The target is a DsrE family protein from Pseudomonadota.

Target sequence: MGTAKTLVVLGRHDHTEAMRVAAGLTIFGHAVRLILMGGPVADTPENAVQAESLELADVEPETTVPDQGLPYLDTAALAAALATAEAVISL

Starting minibinder sequence: SKERKKLIKELIEELKEKMENASEDEEEFSVSVKGENGEKLLALLKGGKLVIVLGDDDIFVLPAKKSIKENYEEMLKILYKALEEEN

All structures here are computed, and each verdict on binding is a prediction drawn from a modeled interface, not a measurement.

## Design 1: positions 42 and 59

The binder receives isoleucine in place of Leu42 and lysine in place of Ile59. These strand residues rest against the target, Leu42 on Thr75 and Ala76, and Ile59 on Met37. The pair is computed to be strongly unfavorable. No reliable complex emerges, and the starting design remains the current lead. A charge beside a nonpolar methionine may be costly, though either replacement could be responsible.

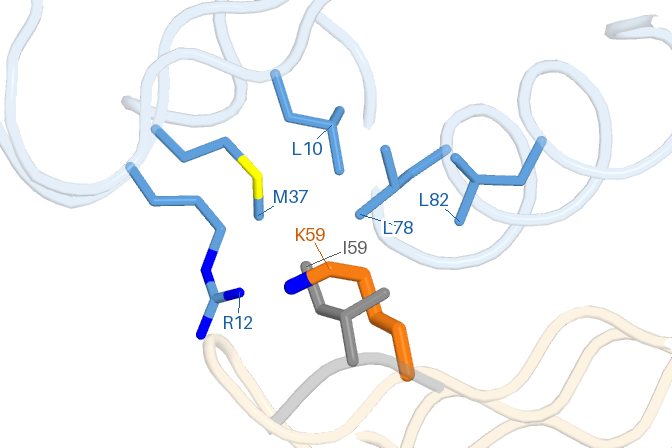
Lysine in place of Ile59 near target Met37, Leu78 and Leu82, with the old side chain gray, the new one orange and target residues blue. In every panel, a dashed line is a polar contact in that particular model; the discussion ignores those that don't recur across predictions.

## Design 2: positions 49 and 51

Histidine goes in place of Lys49, which touches target Ala83 and hydrogen-bonds to the backbone of Ala85. Phenylalanine goes in place of Val51, which meets target Ala79, Leu82 and Ala83. Together they are computed to be highly unfavorable, leaving the binder's placement uncertain. The rings may fit poorly against the target's helix.

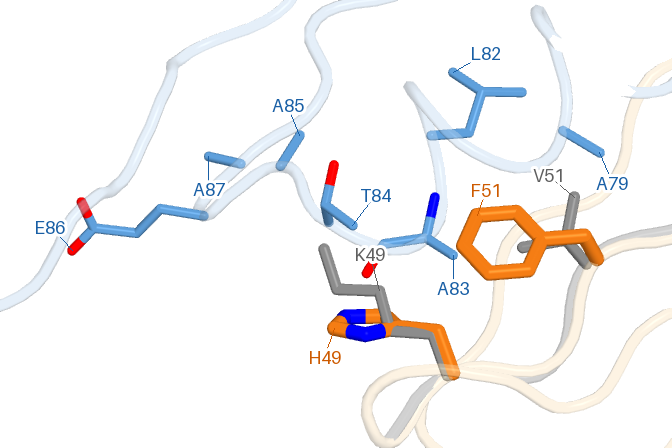
Histidine at 49 and phenylalanine at 51, laid onto the earlier pose near target Ala79, Leu82, Ala83 and Ala85.

## Design 3: positions 49 and 57

This design has tryptophan in place of Lys49, the partner of target Ala83 and Ala85, and glutamine in place of Asp57, a loop residue whose backbone hydrogen-bonds to target Arg12. The result is computed to be very unfavorable, with no dependable binding geometry. Losing either lysine's flexible reach or the negative charge near the arginine could matter.

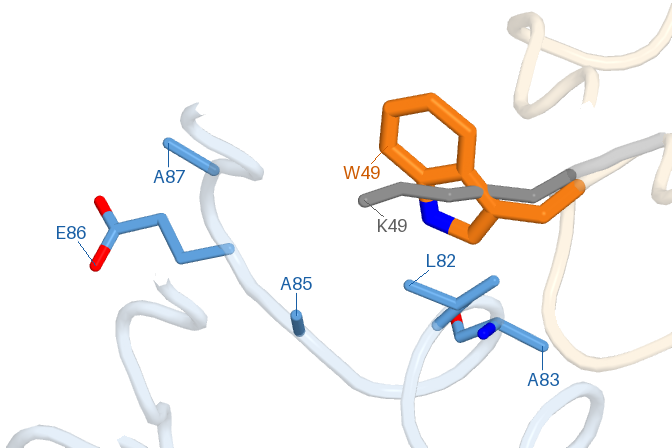
Tryptophan in place of Lys49, laid onto the earlier pose near target Leu82, Ala83 and Ala85.

## Design 4: positions 53 and 59

Val53 lies against target Thr75 and Ala79, and Ile59 against target Met37. Threonine in place of Val53, with tyrosine in place of Ile59, is computed to be sharply unfavorable. The model finds no convincing arrangement. Both replacements bring hydroxyl groups to largely nonpolar contacts, which may be the difficulty.

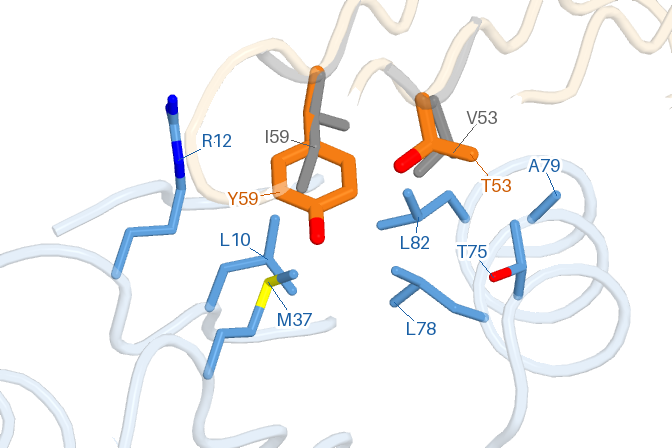
Threonine at 53 and tyrosine at 59, laid onto the earlier pose near target Met37, Thr75 and Ala79.

## Design 5: positions 40 and 56

Methionine is put in place of Lys40, a strand residue touching target Thr75, and leucine in place of Asp56, a loop residue whose backbone hydrogen-bonds to target Arg12. The combination is computed to be favorable and becomes the current lead.

Met40 still touches Thr75. Leu56 keeps the backbone bond and settles against target Arg12, Met37 and Gly38, while binder Asp57 trades its backbone bond to Arg12 for a hydrogen bond to target His13. Added nonpolar contact is a plausible benefit, although the two replacements cannot be credited separately.

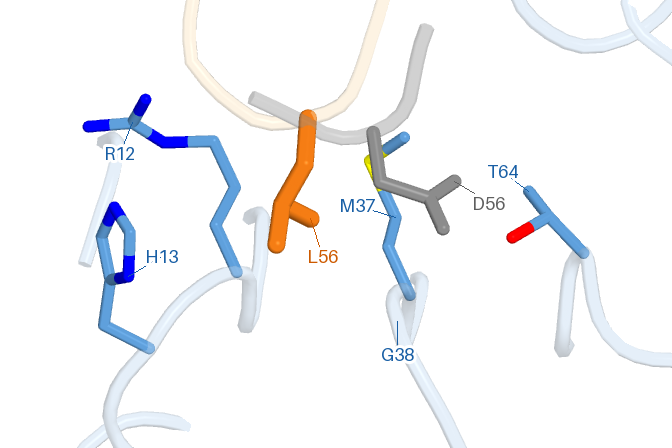
Leucine in place of Asp56 beside target Arg12, His13, Met37 and Gly38.

## Design 6: positions 44 and 47

Next come tyrosine in place of Leu44, a strand residue contacting target Ala79, and alanine in place of Gly47, a loop residue that only grazes target Ala83. This design is computed to be strongly unfavorable, and its docking is unresolved. Tyrosine may crowd the helix, or the loop may need glycine's flexibility.

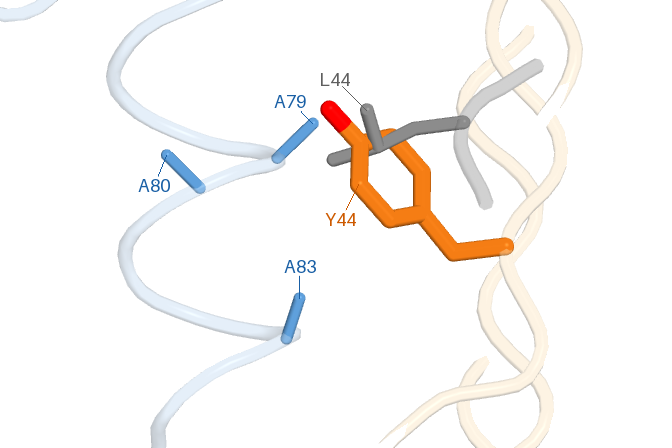
Tyrosine in place of Leu44 near target Ala79, Ala80 and Ala83.

## Design 7: positions 40 and 46

The binder takes tyrosine in place of Met40, which touches target Thr75, and tryptophan in place of Lys46, which now just brushes target Ala83. The change is computed to be highly unfavorable. Without a trustworthy complex, crowding by the large rings is only a possible explanation.

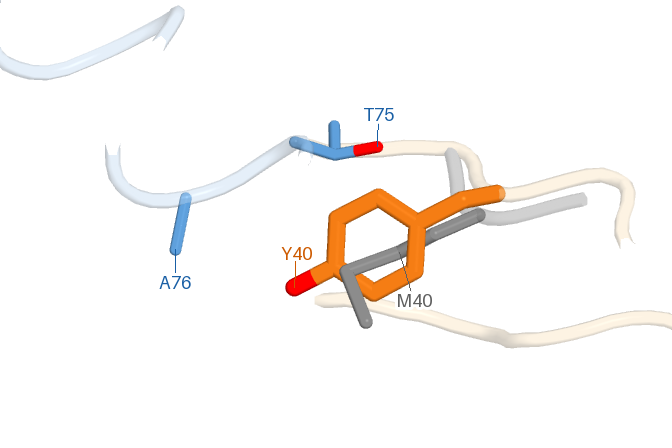
Tyrosine in place of Met40, laid onto the earlier pose beside target Thr75 and Ala76.

## Design 8: positions 20 and 56

Lysine goes in place of Glu20, a helix residue with no lasting target contact. Isoleucine goes in place of Leu56, which lies against target Arg12, Met37 and Gly38. This pair is computed to be favorable, and both replacements enter the current lead.

Lys20 also makes no consistent contact. Ile56 retains the backbone bond to Arg12 and the contacts with Arg12 and Met37, but touches target His13 instead of Gly38. Its branching may suit this surface, though an indirect effect of Lys20 cannot be excluded.

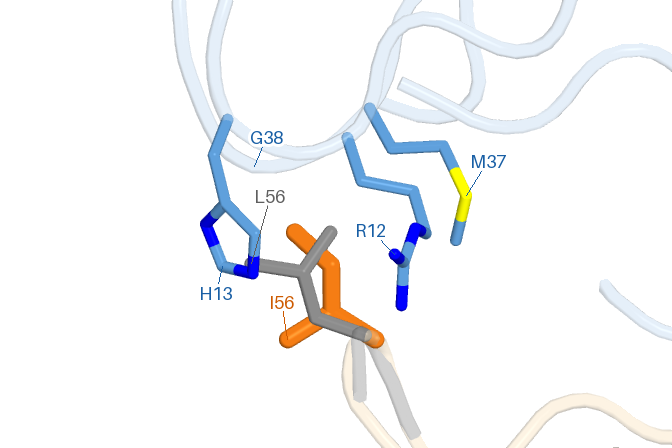
Isoleucine in place of Leu56 among target Arg12, His13, Met37 and Gly38.

## Design 9: position 42

The sole replacement is threonine in place of Leu42, which contacts target Thr75 and Ala76. It is computed to be favorable and joins the current lead.

Thr42 keeps those contacts, reaches target Ala79 and hydrogen-bonds to the backbone of Ala76. Nearby, binder Met40 gains contact with target Asp74 and Ala76, and its backbone bonds to Thr75. A short side chain with a hydroxyl probably lets the strand approach the helix more closely while supplying a polar anchor.

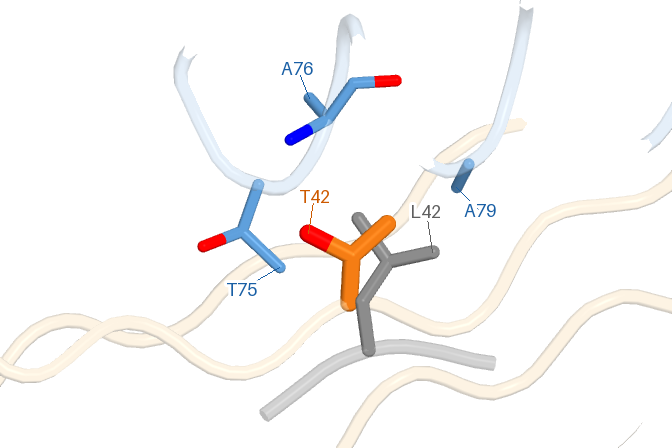
Threonine in place of Leu42 against target Thr75, Ala76 and Ala79.

## Design 10: positions 51 and 56

This design carries alanine in place of Val51, which meets target Ala79, Leu82 and Ala83, and leucine in place of Ile56, which meets target Arg12, His13 and Met37. The outcome is computed to be unfavorable, so the current lead stands.

Leu56 preserves the loop's contacts and adds target Gly38, and binder Val53 gains target Leu78. However, Ala51 no longer reaches Leu82, and binder Lys46 loses Ala83. Thinner packing along the helix may be the cost, but leucine could also contribute.

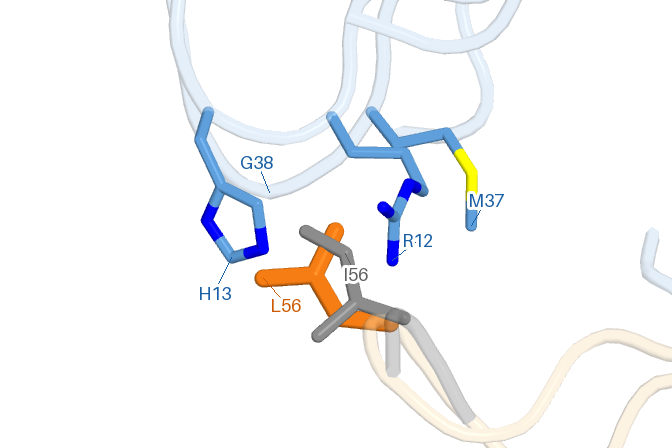
Leucine in place of Ile56 beside target Arg12, His13, Met37 and Gly38.

## Design 11: positions 32 and 42

Methionine is introduced in place of both Ser32, a strand residue that skims target Ala76, and Thr42, which touches target Thr75, Ala76 and Ala79. The two are computed to be very unfavorable.

Met32 finds no stable partner. Met42 keeps Ala76 and Ala79 but gives up Thr75 and the hydrogen bond to Ala76. Binder Met40, Leu44 and Lys46 lose target Ala76, Ala80 and Thr84, respectively. Losses along the whole strand suggest that a longer side chain at 42 props it away from the helix.

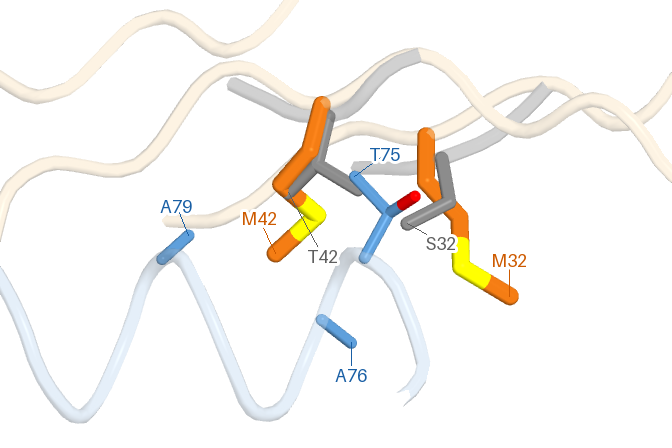
Methionines in place of Ser32 and Thr42 near target Thr75, Ala76 and Ala79.

## Design 12: positions 49 and 53

Arginine stands in place of Lys49, the partner of target Ala83 and Ala85, and threonine in place of Val53, the partner of target Thr75 and Ala79. Their joint effect is computed to be strongly unfavorable, and no credible complex forms. Keeping the charge at 49 and the shape at 53 is evidently not enough, but the responsible replacement is unknown.

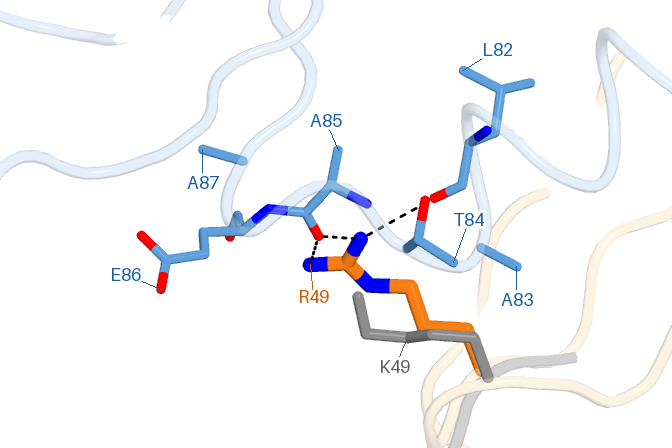
Arginine in place of Lys49 near target Leu82, Ala83, Thr84 and Ala85.

## Design 13: positions 44 and 57

Leu44 now touches target Ala79 and Ala80, while Asp57 forms a salt bridge with target Arg12 and a hydrogen bond to His13. Tyrosine in place of Leu44, with leucine in place of Asp57, is computed to be sharply unfavorable. The binder's position becomes uncertain. Leucine's side chain can make neither polar interaction, and tyrosine may again be too bulky.

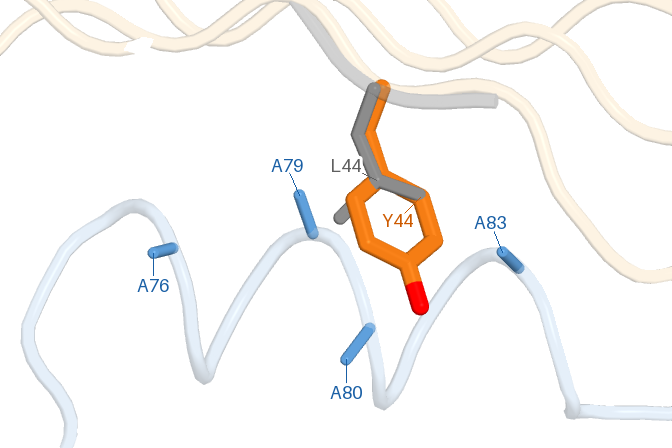
Tyrosine in place of Leu44 beside target Ala76, Ala79, Ala80 and Ala83.

## Design 14: position 42

Here arginine is placed alone in place of Thr42, which nestles against target Thr75, Ala76 and Ala79. It is computed to be highly unfavorable, with no reliable docking. A long, charged side chain probably cannot fit this close contact, where the target offers mostly small, uncharged residues.

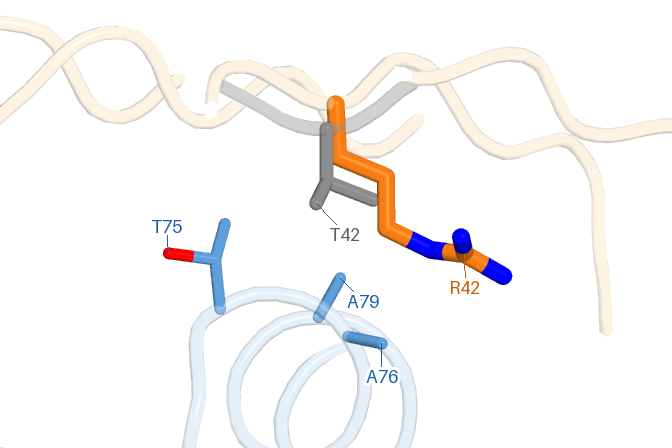
Arginine in place of Thr42 near target Thr75, Ala76 and Ala79.

## Design 15: position 56

Aspartate returns in place of Ile56, which contacts target Arg12, His13 and Met37. The reversal is computed to be unfavorable.

Asp56 keeps Met37 and the backbone bond to Arg12, and hydrogen-bonds to target Thr64 and the Gly38 backbone. Binder Thr42, Lys49 and Val53 also gain interactions. Yet position 56 no longer packs against Arg12 and His13, binder Asp57 loses its bonds to both, and Met40 loses target Ala76. A nonpolar residue here seems to help hold Asp57 in position, and the new hydrogen bonds apparently do not compensate.

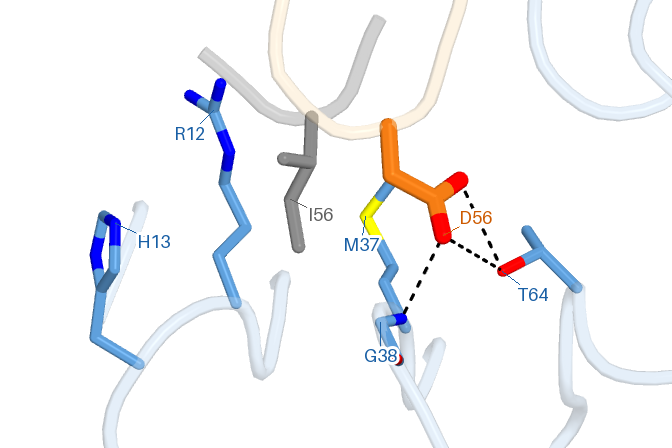
Aspartate in place of Ile56 among target Arg12, His13, Met37, Gly38 and Thr64.

## Design 16: positions 49 and 51

The replacements are tyrosine in place of Lys49, which engages target Ala83 and Ala85, and alanine in place of Val51, which touches target Ala79, Leu82 and Ala83. They are computed to be very unfavorable, and the model cannot place the binder securely. Both may loosen the hold on this end of the helix.

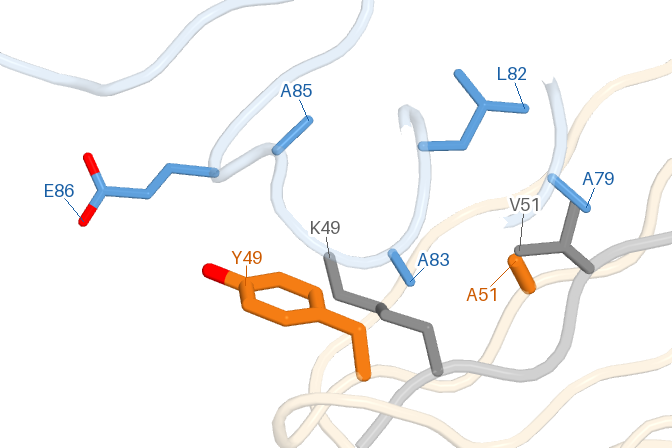
Tyrosine at 49 and alanine at 51 near target Ala79, Leu82, Ala83 and Ala85.

## Design 17: positions 40 and 51

Alanine goes in place of Met40, which covers target Asp74, Thr75 and Ala76, and serine in place of Val51, which covers target Ala79, Leu82 and Ala83. This design is computed to be strongly unfavorable and yields no well-defined complex. Shortening both side chains probably removes packing at opposite ends of the helix.

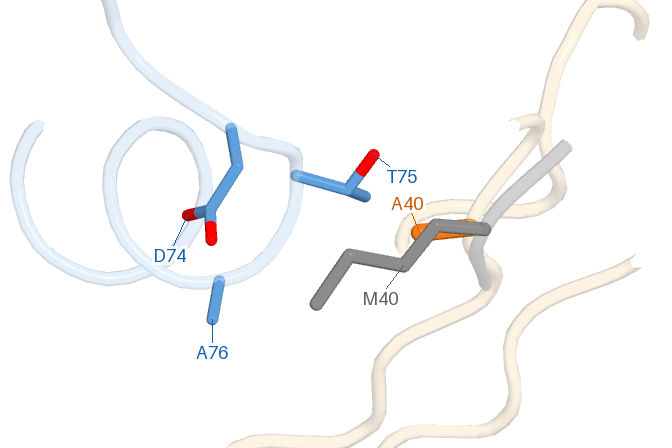
Alanine in place of Met40, laid onto the earlier pose near target Asp74, Thr75 and Ala76.

## Design 18: positions 49 and 59

The binder receives isoleucine in place of Lys49, which engages target Ala83 and Ala85, and valine in place of Ile59, which touches target Met37. The pair is computed to be highly unfavorable, with the binding mode left in doubt. Isoleucine has no hydrogen-bonding side chain, and valine may fall short of Met37.

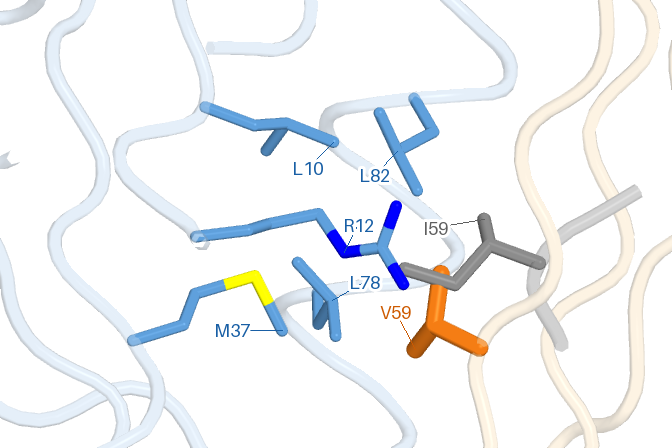
Valine in place of Ile59 near target Leu10, Met37, Leu78 and Leu82.

## What the target asks of a binder

The best design is Design 9, which carries Lys20, Met40, Thr42 and Ile56 and is predicted to bind far better than the starting design.

Final sequence: SKERKKLIKELIEELKEKMKNASEDEEEFSVSVKGENGEMLTALLKGGKLVIVLGIDDIFVLPAKKSIKENYEEMLKILYKALEEEN

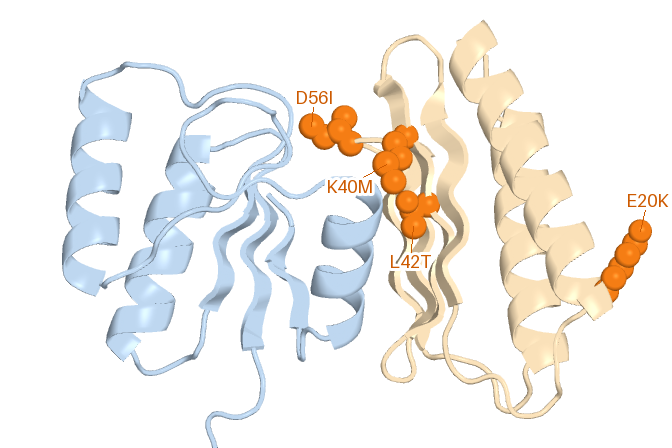
The whole final complex, with the target pale blue, the binder pale orange and side chains that differ from the start as orange spheres.

The predictions favor a sheet lying close against the target's alanine-rich helix, from Thr75 to Thr84. At binder position 42 they favor small, hydrogen-bonding threonine over leucine or arginine, and probably over methionine. Binder Met40, Leu44, Val51, Val53 and Val61 supply nonpolar packing along the helix. Lys46 touches its far end, and Lys49 bonds to the target's Ala85 backbone.

Around target Arg12, His13 and Met37, the predictions favor isoleucine over aspartate at binder position 56. Beside it, Asp57 provides the salt bridge and Ile59 adds nonpolar contact.

The changes to avoid, on these predictions, are aromatic rings facing the helix, smaller or polar substitutes for the valines and Ile59, and the loss of Lys49 or Asp57. These cautions come from paired replacements, so they are less certain than the preferences at positions 42 and 56.